Mutations in a minibinder modelled against an acyl-CoA thioesterase

The target was an acyl-CoA thioesterase from a Gemmatimonadota bacterium.

Target sequence: MSDTLFRFQHPVDVRFKDIDIGGHAHHSHALVYIEEARAAYWCEVSGRSGLDGVDYILAEARIRYHARVLWPNRLAVGARVSRLGKRHFVMEYEVRSEDGELLVSAETTQVMYDYEAGASKPMPPRVRDAIDSRDGPFGPGGKPK

Starting binder sequence: GEPPLNEPQFWFALSVVSDELSRELKRKKGKKVSDEEHAEIFAKVGEEYKKHRESFTLSDIRKLVRKLLGLN

A model of the two together, with the target as the first chain:
Amino acid sequence: MSDTLFRFQHPVDVRFKDIDIGGHAHHSHALVYIEEARAAYWCEVSGRSGLDGVDYILAEARIRYHARVLWPNRLAVGARVSRLGKRHFVMEYEVRSEDGELLVSAETTQVMYDYEAGASKPMPPRVRDAIDSRDGPFGPGGKPK
Amino acid sequence: GEPPLNEPQFWFALSVVSDELSRELKRKKGKKVSDEEHAEIFAKVGEEYKKHRESFTLSDIRKLVRKLLGLN
Repeated sequence: MSDTLFRFQHPVDVRFKDIDIGGHAHHSHALVYIEEARAAYWCEVSGRSGLDGVDYILAEARIRYHARVLWPNRLAVGARVSRLGKRHFVMEYEVRSEDGELLVSAETTQVMYDYEAGASKPMPPRVRDAIDSRDGPFGPGGKPK
Repeated sequence: GEPPLNEPQFWFALSVVSDELSRELKRKKGKKVSDEEHAEIFAKVGEEYKKHRESFTLSDIRKLVRKLLGLN
């Protein structure tokens, strides 16, 4: 365990269909790999599952490519909340090969969202507390202490 | 210049600005923003965004939230 910052780890199998003619996964698939980890993270902190349990929208993604993603590989996607607001959260990710090589690093911003109302909503206190327990504590301003 | 915000960016920016200015209000005036006041800010600024989607910027968010909180 060389990186204790990413306590949450989610496995993602690279699919043969992810590979383009260049012999490695098309760079767009990084969004899918991190999305799988984010969804799994959210299921754990929210205690909910399925599509109804994902009550946020993605506002931004920033992705950095360190090395190619090859097939076959069982990726380890580390995910954590790095900033926690009343109605938003920022997540960081590290996508590593099964051998531990850093392939992709990323950051996404999410806003709590009420799909029926078409507007943002507050993060429920239970969910906030679960995130704080896992990746916190978070101080004023939503930054780690 | 400041590009107009698309809707996900708008809600994110409003959330960030609201948190920042709520802390400023507490620091400068000792006043805490209630959950009800927070919800009202989001409703009012959200209404203004919907009227001006093509031109609404981060500066507009800051200006409106400052006004609603009584910060000059």

All structures and binding effects described here were computed, and none was measured.

Design 1 placed F12V+S15Y on the binder, and predicted binding fell sharply relative to the starting sequence. In the binder's first helix, Phe12 had packed against target Ala59, His88, Thr109 and Val111, while Ser15 lay against Arg87 and hydrogen-bonded to His88. The variant could not be placed reliably. Valine probably underfilled one site and tyrosine may have crowded the other.

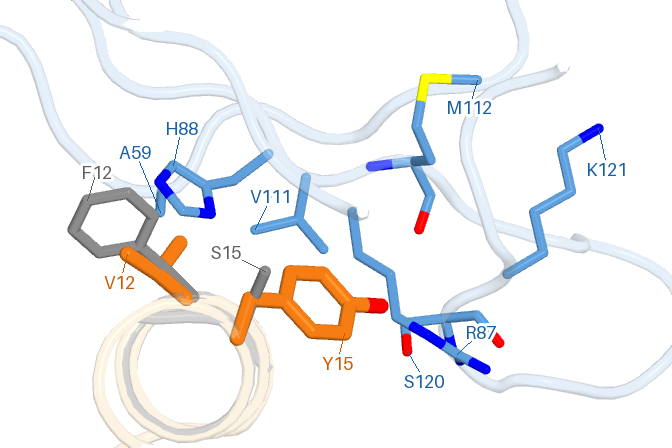
F12V+S15Y laid onto the parent pose near target Ala59, Arg87, His88 and Val111, with old side chains gray, new ones orange and target residues blue. Here and below, any dashes link polar atoms that lie close in one sampled model; a bond that most other predictions lack is treated as absent in the text.

Design 2, Q9Y+A39G, was computed against the parent sequence, and the outcome was negative for binding. Binder Gln9 had grazed target Ala59, and tyrosine added only a marginal contact with Glu60. Binder position 39, in the second helix, brushed target Arg87 as either alanine or glycine. These small differences did not explain the decline.

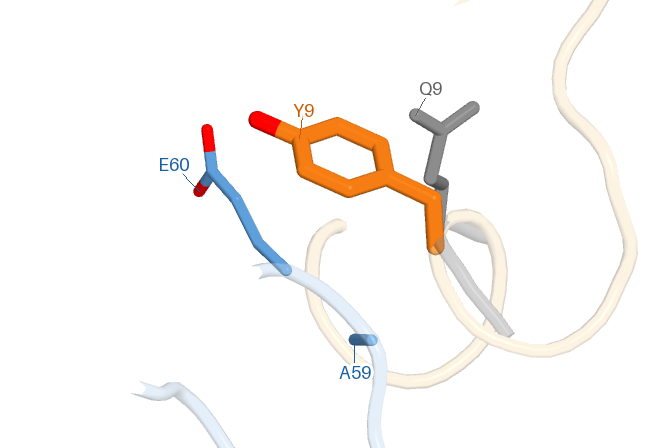
Q9Y beside target Ala59 and Glu60.

Design 3 carried K26L+A39G, and the complex was predicted to be more stable. Binder position 26, in the first helix, made no lasting target contact before or after, and Gly39 still only skimmed target Arg87. Nearby, binder His38 gained packing against Arg87. Leucine may have steadied the binder's own helices, but neither mutation was tested alone. Both were carried forward in the new parent sequence.

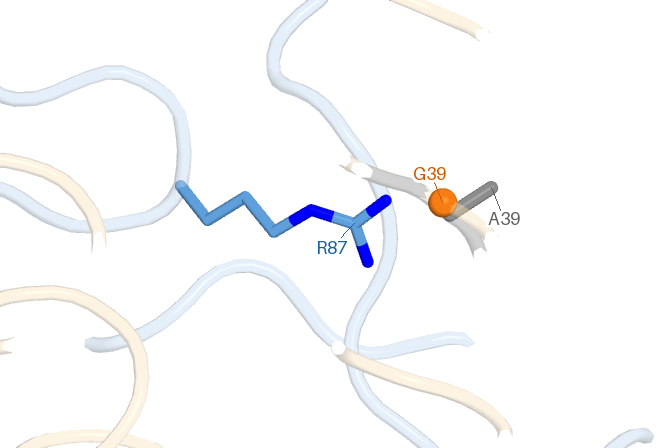
A39G next to target Arg87.

In design 4, the predicted consequence of E7I+P8V was weakened binding. Binder Glu7 had lightly touched target Tyr113 and Gly118, whereas isoleucine reached only Gly118. Binder Val8 retained proline's packing on target Ile57 and Ala59, but the contact with target Val111 passed from binder Trp11 to Phe12. Changing the start of the helix may have shifted how these aromatic rings sat.

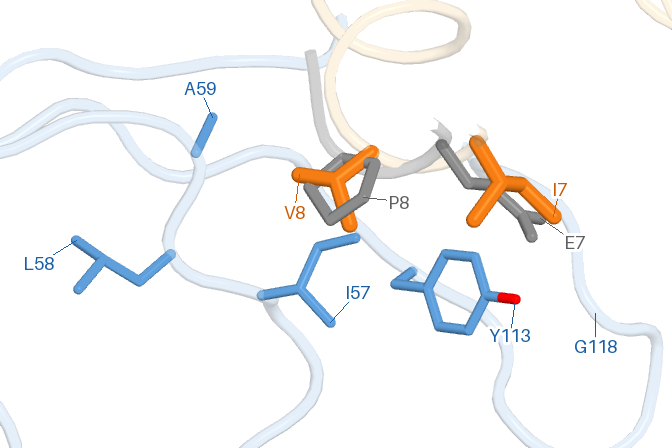
E7I+P8V near target Ile57, Ala59, Tyr113 and Gly118.

With S15H+V16S in design 5, engagement with the target was expected to be severely impaired. Binder Ser15 and Val16 had both rested on target His88, with serine also supplying a hydrogen bond, and no dependable binding mode remained. Histidine may have been too large for position 15, while serine offered less nonpolar surface at position 16.

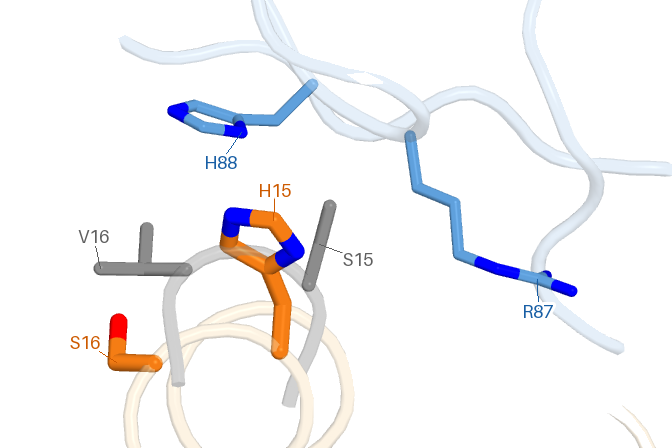
S15H+V16S beside target Arg87 and His88.

Design 6 put F12Q+R23K on the binder, and modelled binding was far below that of the parent sequence. Binder Phe12 had covered target Ala59, His88, Val90 and Thr109. Binder Arg23 had packed on target Pro140 and Gly141 and hydrogen-bonded to the Pro140 backbone. The variant's placement was uncertain. A polar amide was plausibly a poor substitute for the ring on this largely nonpolar patch, although the lysine could have contributed.

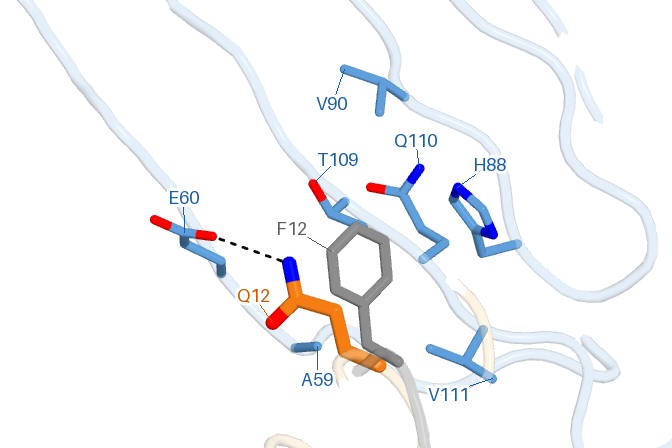
F12Q among target Ala59, His88, Val90, Thr109 and Val111.

For design 7, W11Q+S15Q, the computed outcome was strongly negative for binding. Binder Trp11 had spanned target Val111, Tyr113, Ala119 and Ser120, and binder Ser15 had sat against target Arg87 and His88. No convincing complex emerged. Glutamine lacks tryptophan's broad face and is considerably longer than serine, so either mutation could have disrupted the fit.

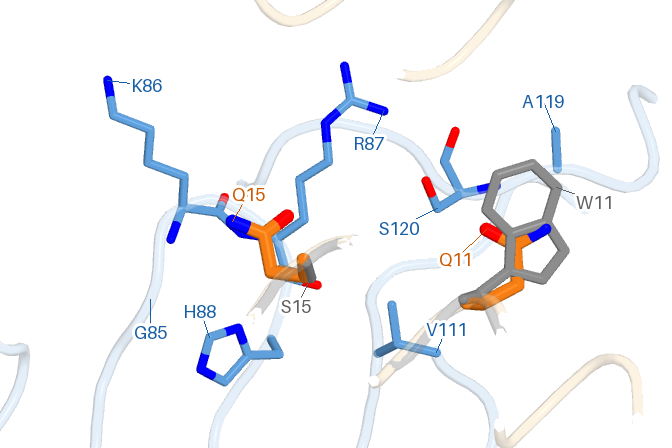
W11Q+S15Q laid onto the parent pose near target Arg87, His88, Val111, Ala119 and Ser120.

Design 8 introduced E7D+D19E, giving a complex predicted to be less stable. The shorter binder Asp7 lost its faint target contacts. Binder Glu19 kept aspartate's packing and backbone hydrogen bond with target Lys86 and also reached Gly85. However, binder Trp11, Ser15 and Val16 lost packing on target Val111, Arg87 and His88, respectively, while Phe12 picked up Val111. Both charges were conserved, suggesting that altered side-chain length had displaced the helix.

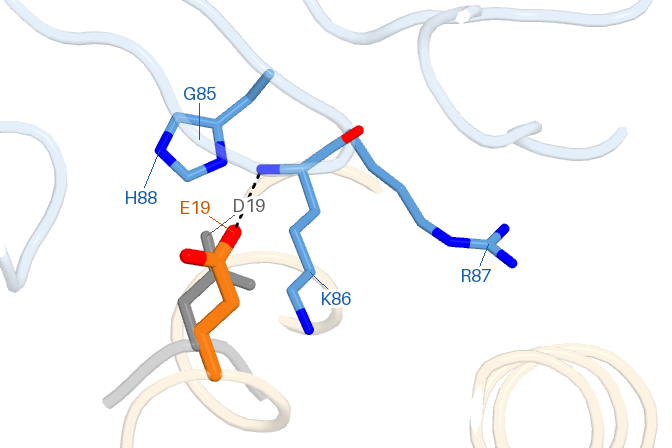
D19E beside target Gly85, Lys86, Arg87 and His88.

The modelled consequence of F12Y+F42I in design 9 was weaker binding. Compared with phenylalanine, binder Tyr12 kept target His88 and Thr109 and gained Val111, but lost Ala59 and Val90. In the second helix, binder Phe42 had packed on target Arg87 and Ser120, whereas isoleucine reached only Arg87. Binder Arg23 also lost its hydrogen bond to target Pro140, and binder His38 its packing on Arg87. The added hydroxyl and the smaller side chain may each have loosened the fit.

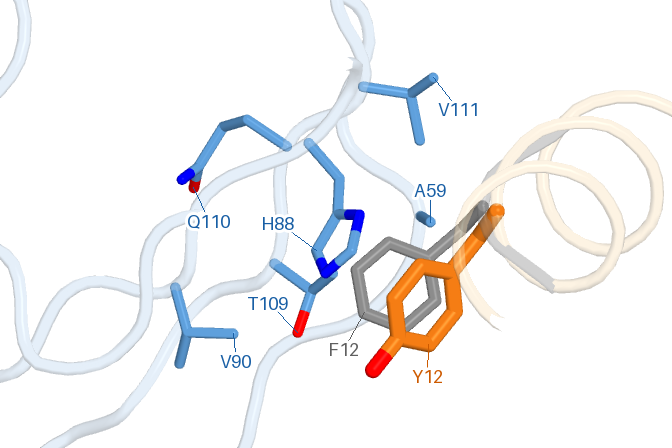
F12Y near target Ala59, His88, Val90, Thr109 and Val111.

When the binder took on E7W+D35K in design 10, its predicted engagement was greatly impaired. Binder Glu7 had only grazed target Tyr113 and Gly118. Binder Asp35, in the second helix, barely reached target Lys86 in the parent sequence but had formed a salt bridge with it in the starting design. The variant had no well-defined position. Repulsion between the two lysines was a plausible cause, as was the bulk of tryptophan.

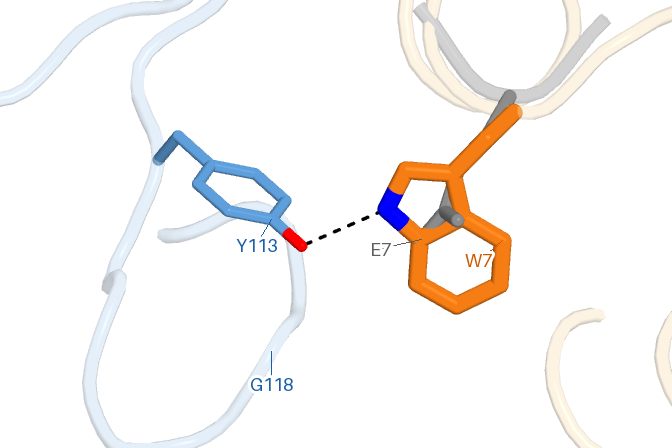
E7W near target Tyr113 and Gly118.

Design 11 placed H38D+E54K on the binder, and predicted binding rose relative to the parent sequence. Binder His38 had packed on target Lys86 and Arg87. Aspartate kept the Lys86 packing and formed salt bridges with both, although binder Asp19 no longer packed on Lys86. Position 54, in a binder loop, stayed clear of the target. Charge pairing with this basic target loop was the likeliest explanation, but it was not isolated. Both mutations entered the parent sequence.

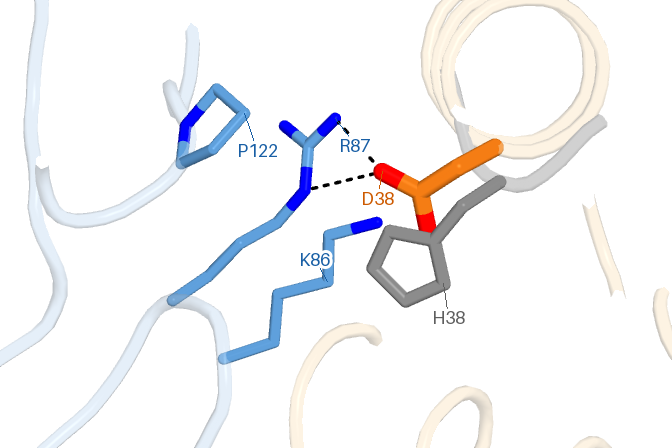
H38D beside target Lys86, Arg87 and Pro122.

Design 12, D38H+F42L, was computed to be strongly negative for binding. It removed the charge through which binder Asp38 paired with target Lys86 and Arg87, along with the Phe42 ring that lay on target Arg87 and Ser120. No trustworthy arrangement was found. Since earlier parent sequences had accommodated His38, the leucine probably added to the loss.

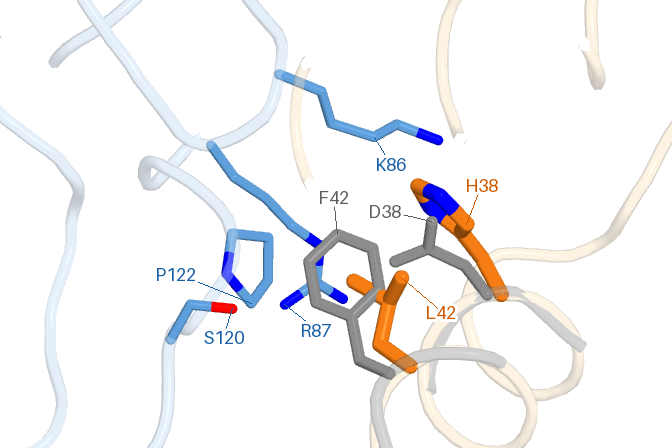
D38H+F42L near target Lys86, Arg87, Ser120 and Pro122.

With D19E+D38K in design 13, the complex was expected to be far less stable. Binder Asp19 had hydrogen-bonded to the backbone of target Lys86, and binder Asp38 had paired with Lys86 and Arg87. The variant could not be positioned with confidence. Glu19 had kept that hydrogen bond in design 8, so suspicion fell mainly on Lys38, which would bring a positive charge toward two basic residues.

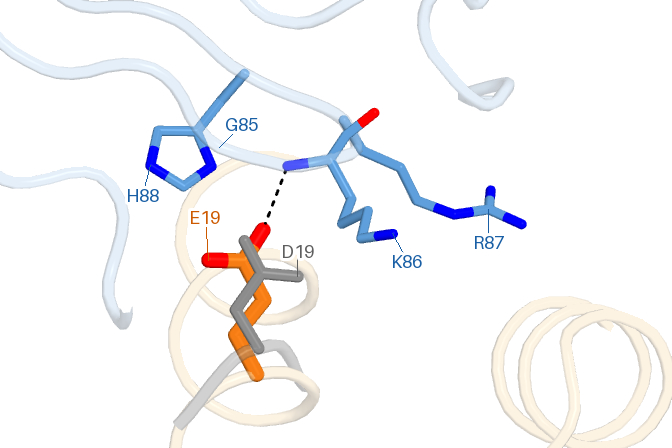
D19E near target Gly85, Lys86, Arg87 and His88.

In design 14, the computed consequence of V16A+D38F was weakened binding. Binder Ala16 barely reached target His88, on which valine had packed, and binder Phe38 lay against target Lys86 without either salt bridge. Binder Phe12 also lost target Ala59 and Val90. A new hydrogen bond from binder Glu7 to target Tyr113 and renewed packing of binder Asp19 on Lys86 apparently did not compensate.

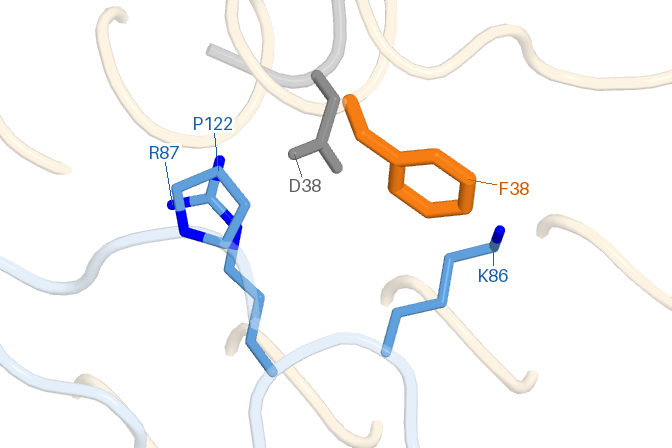
D38F beside target Lys86, Arg87 and Pro122.

Design 15 gave the binder S15N+R23Y, and its engagement was predicted to be heavily impaired. Binder Ser15 had packed on target Arg87 and hydrogen-bonded to His88, whereas binder Arg23 by now only brushed target Gly141. The binding mode became unreliable. Like tyrosine, histidine and glutamine before it, asparagine is larger than serine, suggesting little room at position 15, although each had come with a second mutation.

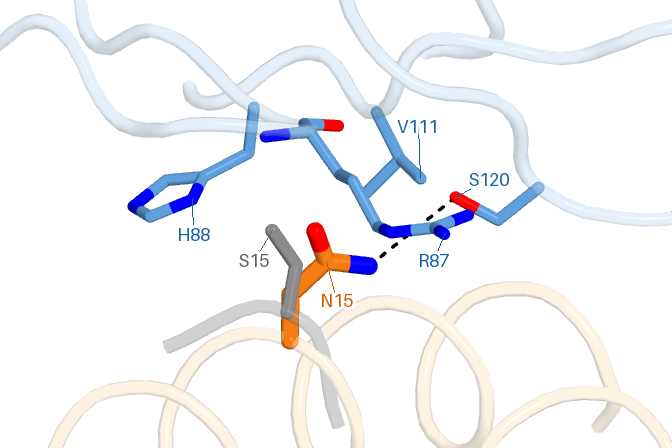
S15N near target Arg87, His88, Val111 and Ser120.

Design 16 placed P8W+W11V on the binder, and modelled binding dropped steeply. Binder Pro8 had fitted against target Ile57 and Ala59, and binder Trp11 against target Val111, Tyr113, Ala119 and Ser120. No credible complex was obtained. Tryptophan may have crowded the first site, while valine was probably too small to span the second.

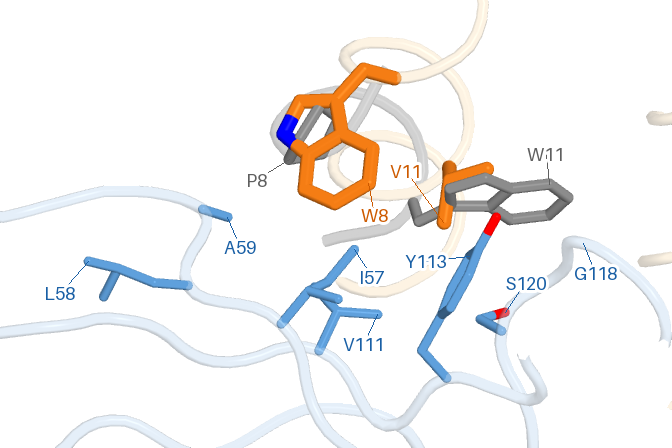
P8W+W11V near target Ile57, Ala59, Val111, Tyr113 and Ser120.

Design 17, R23A+G39A, was computed to be roughly flat for binding, and the parent sequence was retained. Binder Arg23 had skimmed target Gly141, and alanine lightly touched both Pro140 and Gly141. Binder position 39 again only grazed target Arg87. Both positions appeared peripheral, unless opposing effects had cancelled.

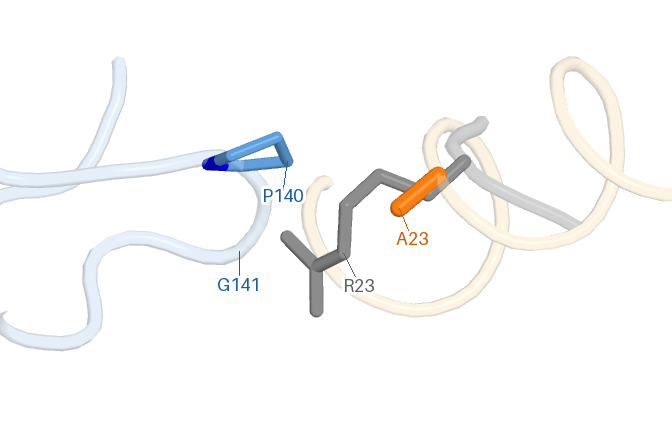
R23A beside target Pro140 and Gly141.

Design 18 carried D35L+F42W, and the complex was predicted to be much less stable. In the parent sequence, binder Asp35 had formed a salt bridge with target Lys86, and binder Phe42 had packed on target Arg87 and Ser120. The variant's placement was unresolved. Leucine could not supply the charge, and tryptophan may have been too large for phenylalanine's space.

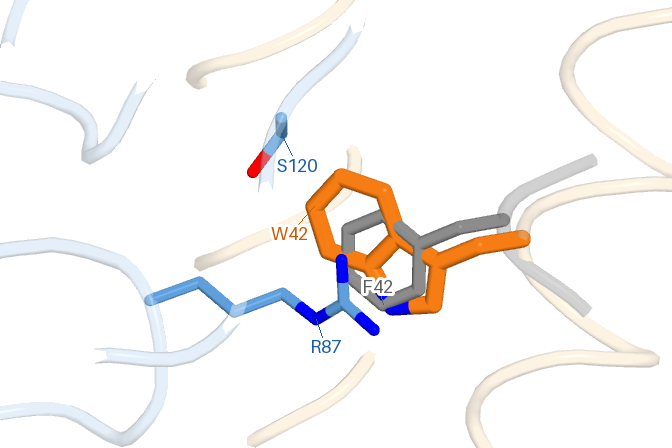
F42W near target Arg87 and Ser120.

The best sequence overall was design 11, which combined K26L+H38D+A39G+E54K. It had a confidently modelled interface and was predicted to bind far better than the starting design.

Final binder sequence: GEPPLNEPQFWFALSVVSDELSRELLRKKGKKVSDEEDGEIFAKVGEEYKKHRKSFTLSDIRKLVRKLLGLN

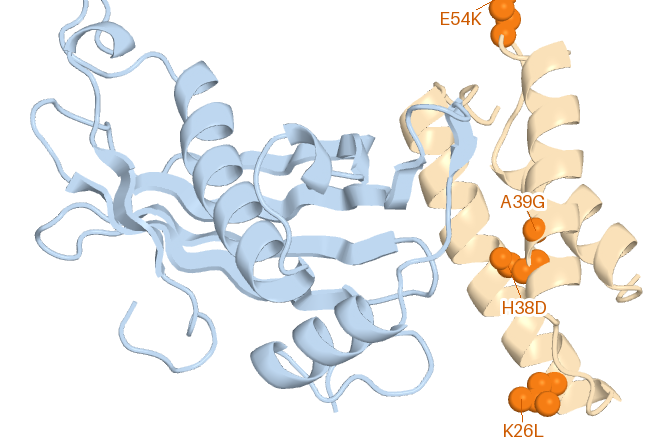
The final complex, with the target pale blue, the binder pale orange and the side chains changed by K26L+H38D+A39G+E54K as orange spheres.

On the target's strands, the predictions favored close nonpolar packing from the binder's first helix. Compact Pro8 sat on target Ile57 and Ala59, and broad Trp11 covered Val111, Tyr113, Ala119 and Ser120. Binder Phe12 lay across target Ala59, His88, Val90, Thr109 and Val111, while a small hydrogen-bonding Ser15 and a nonpolar Val16 met target His88.

At the target's basic loop, the predictions favored acidic side chains. Binder Asp19 hydrogen-bonded to the backbone of target Lys86, Asp35 paired with its charge, and Asp38 paired with both Lys86 and Arg87. Binder Phe42 added a ring against target Arg87 and Ser120, whereas positions 23 and 39 appeared more tolerant.

Because mutations came in pairs, these individual preferences remained inferences. The predictions argued against smaller or more polar residues at binder positions 11, 12 and 16, bulk at 8 and 15, a longer acid at 19, and either aliphatic or larger replacements for Phe42. They also disfavored removing or reversing the negative charge at positions 35 and 38.